Mutating a minibinder against a DUF2508 family protein

The target was a bacterial DUF2508 family protein: MFGKKKNPATYDEKYLLQELMMTKKAMYTAYSNLDNVTDPDLIDCYIYQLNSEQKRYNYLLAKAKESQLSASEF

The starting binder was: SARQGAKIIEKVIRNVQARLESTKAKLKKAKEAGDSDEIVEALERAVRNLALVKKRLKQLLETLKENADNFNAFD

Folding the sequences together gives this model.
Amino acid sequence: MFGKKKNPATYDEKYLLQELMMTKKAMYTAYSNLDNVTDPDLIDCYIYQLNSEQKRYNYLLAKAKESQLSASEF
Amino acid sequence: SARQGAKIIEKVIRNVQARLESTKAKLKKAKEAGDSDEIVEALERAVRNLALVKKRLKQLLETLKENADNFNAFD
């Protein structure tokens, strides 16, 4: 309790930020793969992957903002 | 960055468009040559699939543009 005031980042917030970074890197990798693929079925797979990763990224970003706001209430 | 992702999608759209035009030309030639129904139908399916993938790539580009601030948050 006492130390949380001086260090607002929580264990859960640290993992959320790590997952955000991993999701963004996965999106960059998928865009790079899209650049090199010619098979239209595989292109379509990357399109679905990128849409899914964008939704996951937005979800994790919202959760990270909630955690930051909750921590600041102390 | 979202700008770099957009450039990649735009490049892929151009490549798909070029392949779509090439496949349409192959379809025209196959019909003119009297190729089998199987060959013609396979080319028609390829044209439809390429057109659909192009449409989905354009939609993905718009999604990336709409979410650019979130995507750039960890640049």

All structures and binding outcomes here were predicted computationally, and none was measured.

Round 1 introduced Glu32Lys/Leu50His into the binder's second helix. Glu32 had no lasting contact with the target, while Leu50 rested against target Pro40. The change was predicted to help binding, and this variant became the parent sequence, the base for further mutations. His50 still met Pro40, Lys32 stayed free, and binder Arg19 now leaned on target Thr38. These contacts did not clearly explain the gain.

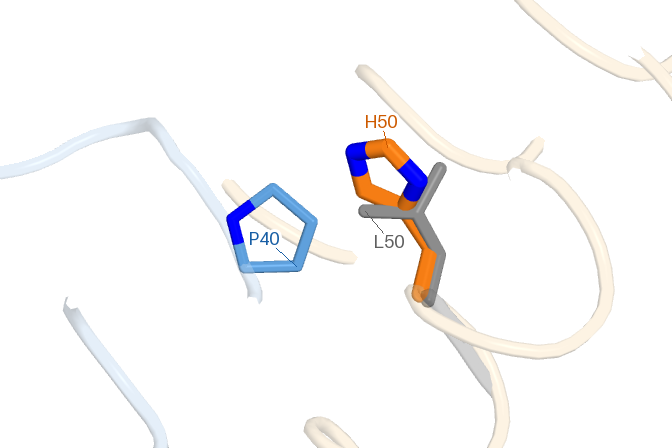
Leu50His beside target Pro40, with the old side chain gray, the new one orange and the target blue. Throughout, dashed lines are the polar contacts of just the one model drawn; only those that persist from model to model count as bonds in the text.

Round 2 tried Arg56Gln/Phe71Met/Ala73Arg, all in the second helix. Arg56 formed a salt bridge with target Asp44, touched Ile47 and hydrogen-bonded to Tyr48. Phe71 lay against target Met27 and Tyr28, and Ala73 grazed Lys24. Put simply, the modelled binder stuck far less tightly. Met71 kept its predecessor's partners and Arg73 found none, while Gln56 retained only Ile47. The lost charge pair was a plausible cause.

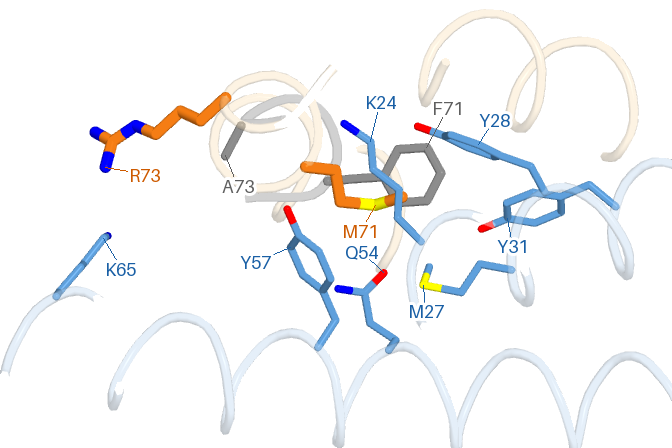
Phe71Met and Ala73Arg with target Lys24, Met27, Tyr28 and Tyr57.

Round 3 tested Arg56Val/Ala73Pro, again replacing the partner of target Asp44 and the alanine near target Lys24. Had the binder taken these on, the expected result would have been a large loss of binding. No reliable bound arrangement emerged. Valine cannot form a salt bridge and proline tends to break helices, so either could have contributed.

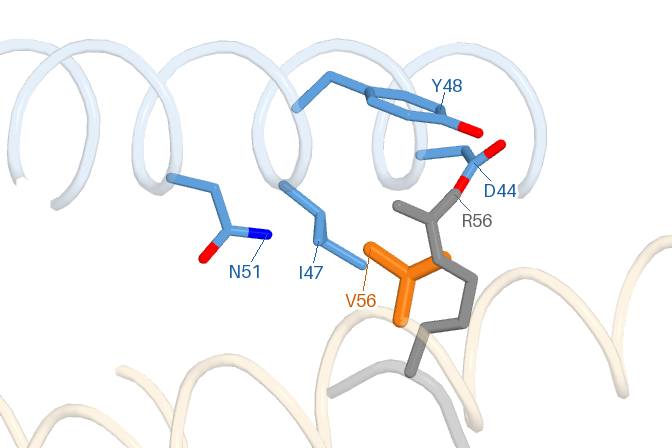
Arg56Val overlaid on the parent's pose, near target Asp44, Ile47 and Tyr48.

Round 4 made Val53His/Phe74Ile. Val53, in the second helix, sat against target Pro40 and Ile43, while Phe74, in the tail, covered target Leu17, Leu20 and Tyr57. The pair badly hurt predicted binding. His53 additionally reached target Asp44 and Ile47, but binder His50 and Leu57 lost contacts, and Ile74 kept only Leu20. The polar histidine may have crowded a hydrophobic patch while isoleucine left another underfilled.

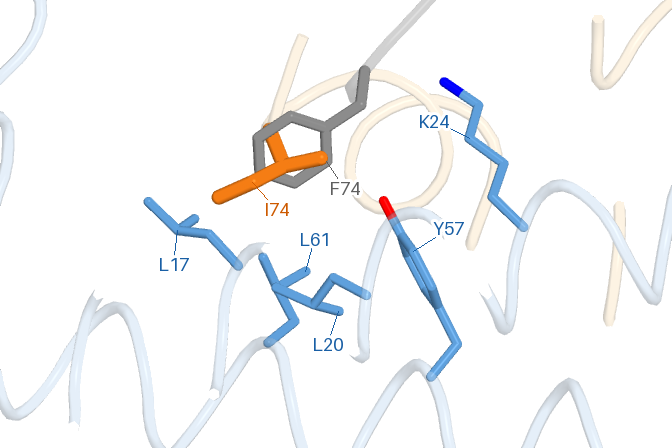
Phe74Ile with target Leu17, Leu20 and Tyr57.

Round 5 combined Val12Tyr/Arg56Met/Asp75Ser. Val12, in the first helix, touched target Leu34, while Arg56 and the terminal Asp75 formed salt bridges with target Asp44 and Lys24, respectively. This binder was predicted to stick much less tightly. Its placement was too uncertain to read contacts from, but removing both charge pairs and adding a bulky ring offered likely reasons.

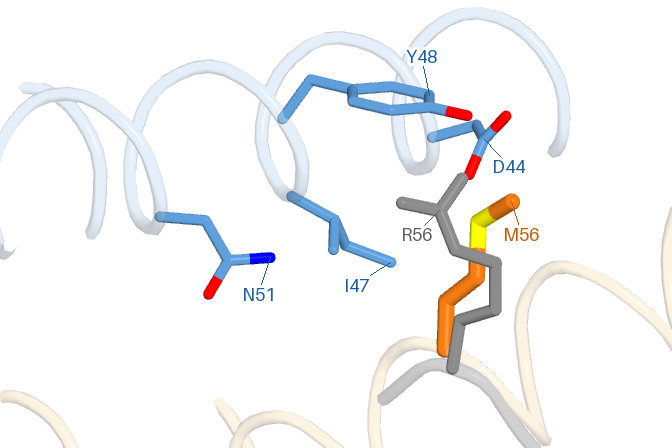
Arg56Met overlaid on the parent's pose, near target Asp44, Ile47 and Tyr48.

Round 6 tried Lys11Glu/Leu57Phe. Lys11, in the first helix, paired with target Asp35, and Leu57, in the second, nestled against target Ile43 and Ile47. Adopting these would have meant a large loss of computed binding. The model settled on no dependable complex. Glutamate might have repelled Asp35, and the rigid phenylalanine might have fitted poorly between the isoleucines.

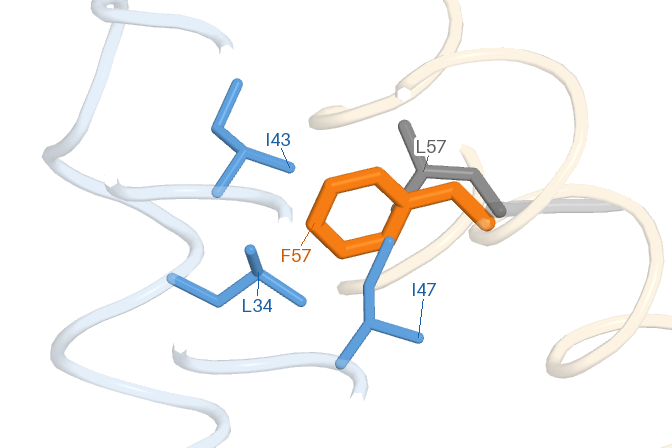
Leu57Phe overlaid on the parent's pose, near target Leu34, Ile43 and Ile47.

Round 7 tested Val53Ala/Leu60Tyr in the second helix, where Val53 met target Pro40 and Ile43, and Leu60 met target Ile47 and Leu50. The change sharply hurt predicted binding. Tyr60 kept its neighbors and added a hydrogen bond to target Tyr31, but Ala53 lost Ile43, and binder Ser1, Arg56 and Asn67 also lost contacts. Shrinking one side chain while enlarging another may have unseated the helix.

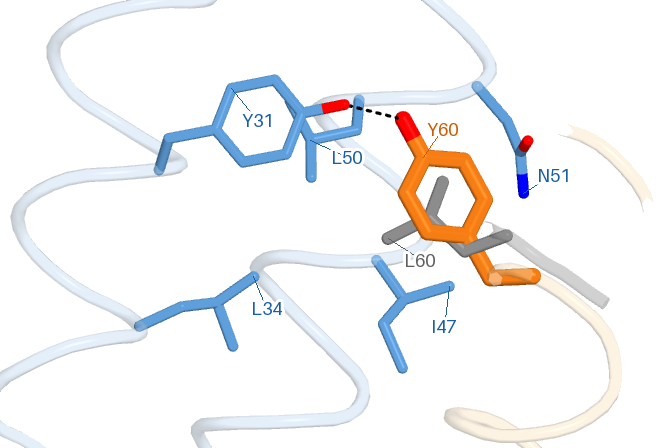
Leu60Tyr with target Tyr31, Ile47, Leu50 and Asn51.

Round 8 made Ser1Ala/Val53Ala, changing the same valine along with a serine whose backbone hydrogen-bonded to target Tyr28. In short, the modelled binder held on far less tightly. Ala1 had no stable partner, and Ala53 only brushed target Ile43 and Ile47. Together with round 7, this suggested that alanine was too small for position 53, although it was never tested alone.

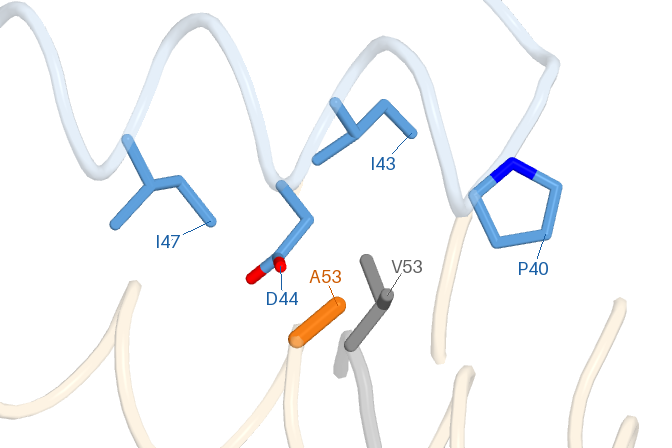
Val53Ala with target Pro40, Ile43, Asp44 and Ile47.

Round 9 combined Val53Ala/Leu57Phe/Leu64Val along the second helix. Val53 and Leu57 shared target Ile43, while Leu64 skimmed target Tyr31. Had these been kept, predicted binding would have fallen steeply. No trustworthy placement was found, perhaps because the reshaped hydrophobic face no longer matched the target.

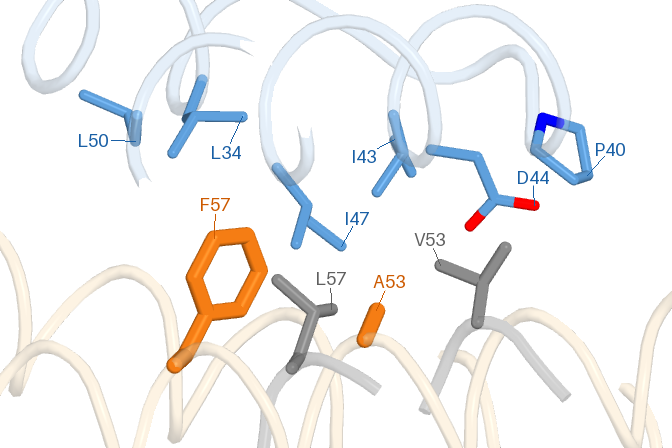
Leu57Phe and Val53Ala overlaid on the parent's pose, near target Leu34, Pro40, Ile43 and Ile47.

Round 10 tried Gly5Leu/Arg19Gln in the first helix. Gly5 scarcely reached target Tyr31, and Arg19 leaned on target Thr38. The change helped predicted binding, and both mutations entered the parent sequence. Leu5 lay against target Tyr28 and Tyr31, Gln19 hydrogen-bonded to the Thr38 backbone, and binder Val12, Asn49 and Val53 gained contacts. Leucine can cover aromatic surface that glycine leaves bare and also favors a helix, though either mutation could have supplied the benefit.

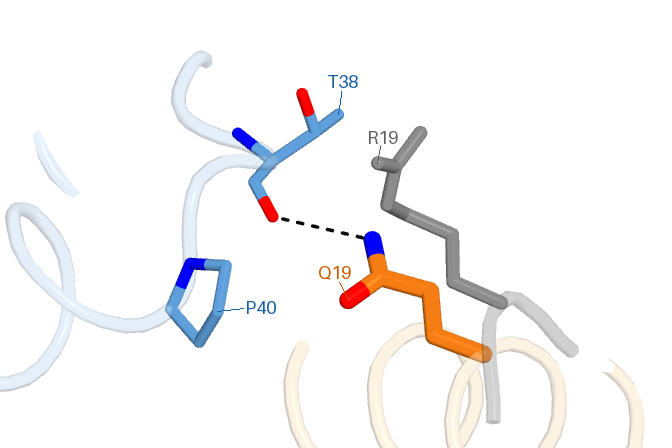
Arg19Gln with target Thr38 and Pro40.

Round 11 tested Asn49Arg/Phe71Tyr in the second helix. Asn49 hydrogen-bonded to target Asp41, and Phe71 touched target Lys24, Met27 and Tyr28. Put simply, the binder was predicted to stick about as before, so the parent sequence stayed. Arg49 formed salt bridges with target Asp41 and Asp44, while Tyr71 left Tyr28 and hydrogen-bonded to target Gln54. The new polar bonds may only have repaid the cost of shedding water, or the mutations may have offset each other.

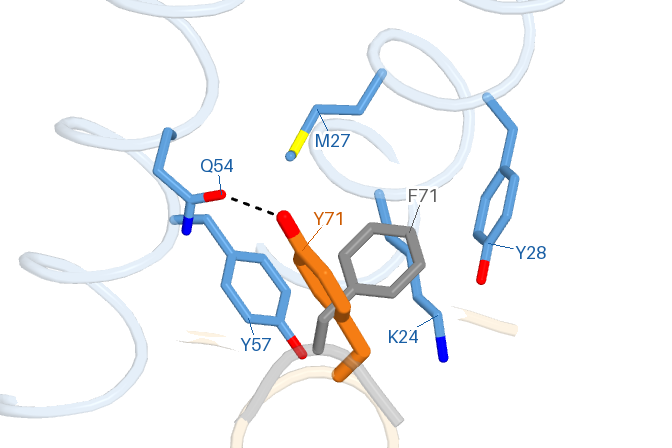
Phe71Tyr with target Met27, Tyr28, Gln54 and Tyr57.

Round 12 made Asn15Arg/Asn49Thr/Asn72Asp. Asn15, in the first helix, had no regular partner, Asn49 bonded to target Asp41, and Asn72 grazed target Lys24. Taking these on improved computed binding, and all three joined the parent sequence. Arg15 hydrogen-bonded to the backbone of target Asp35 and Val37, Thr49 met target Pro40, and Asp72 remained peripheral. Binder Leu57 also reached target Leu34. Arginine's long reach to backbone oxygens plausibly contributed.

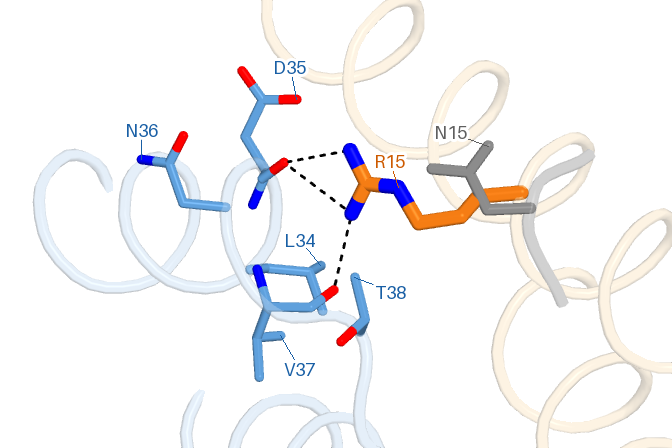
Asn15Arg with target Asp35, Asn36 and Val37.

Round 13 tried Arg56Tyr/Leu57Arg, replacing the partner of target Asp44 and the leucine among target Leu34, Ile43 and Ile47. The change severely hurt predicted binding. Tyr56 touched the isoleucines but made no salt bridge. Arg57 left them and paired with target Asp35, which lost its bridge to binder Lys11. Moving the charge along by one residue apparently disrupted both the hydrophobic patch and the existing charge pairs.

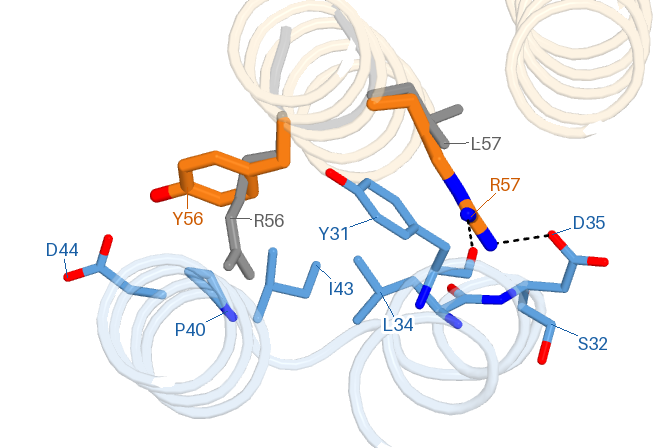
Arg56Tyr and Leu57Arg near target Leu34, Asp35, Ile43 and Asp44, with the parent overlaid on the variant's pose.

Round 14 tested Lys11Arg/Arg56Lys, exchanging the residues paired with target Asp35 and Asp44. The modelled binder stuck about as tightly as before, and the parent sequence was retained. Both salt bridges survived, although Lys56 no longer touched target Tyr48. Positive charge therefore seemed to matter more than which residue supplied it.

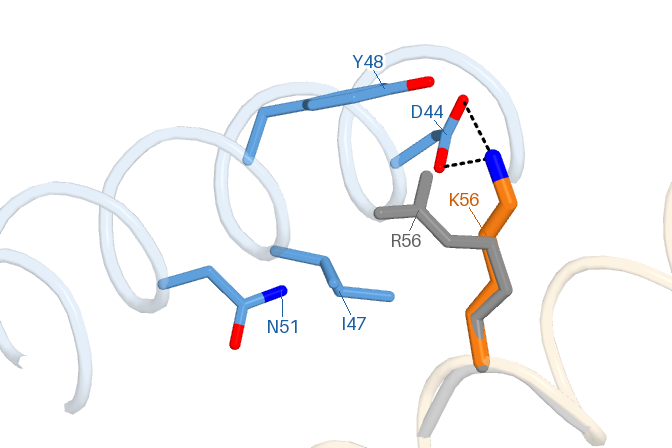
Arg56Lys with target Asp44, Ile47 and Tyr48.

Round 15 made Leu5Met/Val53Ile. Leu5 covered target Tyr28 and Tyr31, and Val53 touched target Pro40, Ile43 and Asp44. Adopting the pair would have left predicted binding essentially unchanged, and it was not carried forward. Both replacements kept those partners, suggesting that these sites tolerated similar aliphatic side chains.

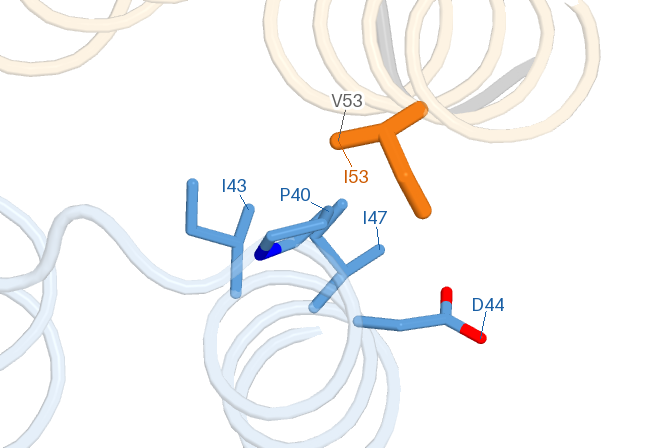
Val53Ile with target Pro40, Ile43 and Asp44.

Round 16 tried Leu5Ala/Arg15Ser, changing the leucine on the target's two tyrosines and the arginine bonded to its backbone. The change hurt predicted binding. Ala5 kept target Tyr31 but lost Tyr28, Ser15 had no lasting contact, and binder Leu57 lost target Leu34. The shorter side chains probably lacked the necessary reach, though their effects could not be separated.

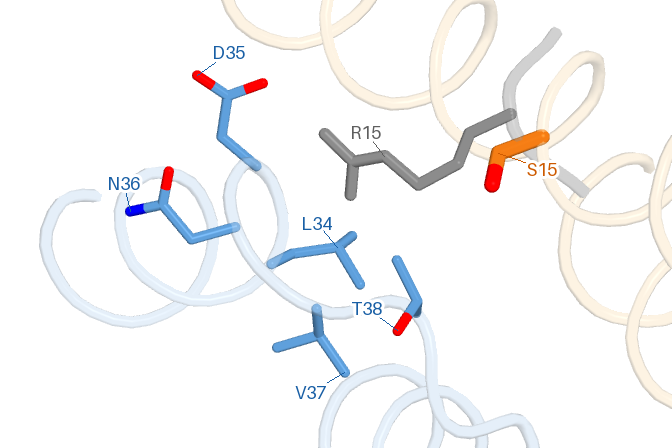
Arg15Ser with target Asp35, Asn36 and Val37.

The best design came from round 12 and was predicted to bind far better than the start, with a confidently modelled interface. It carried Gly5Leu/Asn15Arg/Arg19Gln/Glu32Lys/Asn49Thr/Leu50His/Asn72Asp, giving the sequence: SARQLAKIIEKVIRRVQAQLESTKAKLKKAKKAGDSDEIVEALERAVRTHALVKKRLKQLLETLKENADNFDAFD

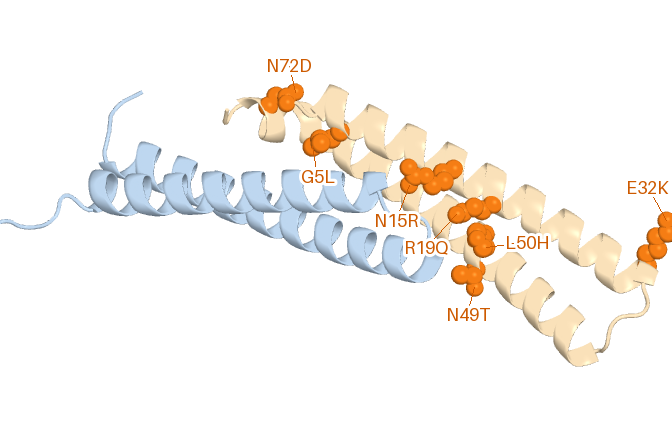
The final complex, with the target pale blue, the binder pale orange and the side chains changed from the start as orange spheres.

Overall, the predictions favored a closely fitted aliphatic center, with binder valine or isoleucine at 53 and leucine at 57 covering target Leu34, Pro40, Ile43 and Ile47. Around it, they favored lysine or arginine at binder positions 11 and 56, facing target Asp35 and Asp44. The first helix did best with leucine or methionine at 5 over target Tyr28 and Tyr31, and with Arg15 and Gln19 reaching the target backbone. At the binder's far end, the best design kept aromatic rings at 71 and 74 and paired Asp75 with target Lys24.

The predictions disfavored variants with an uncharged residue at binder position 56, alanine or histidine at 53, phenylalanine or arginine at 57, or short side chains at both 5 and 15. Because mutations always came in groups, each of these preferences remained an inference.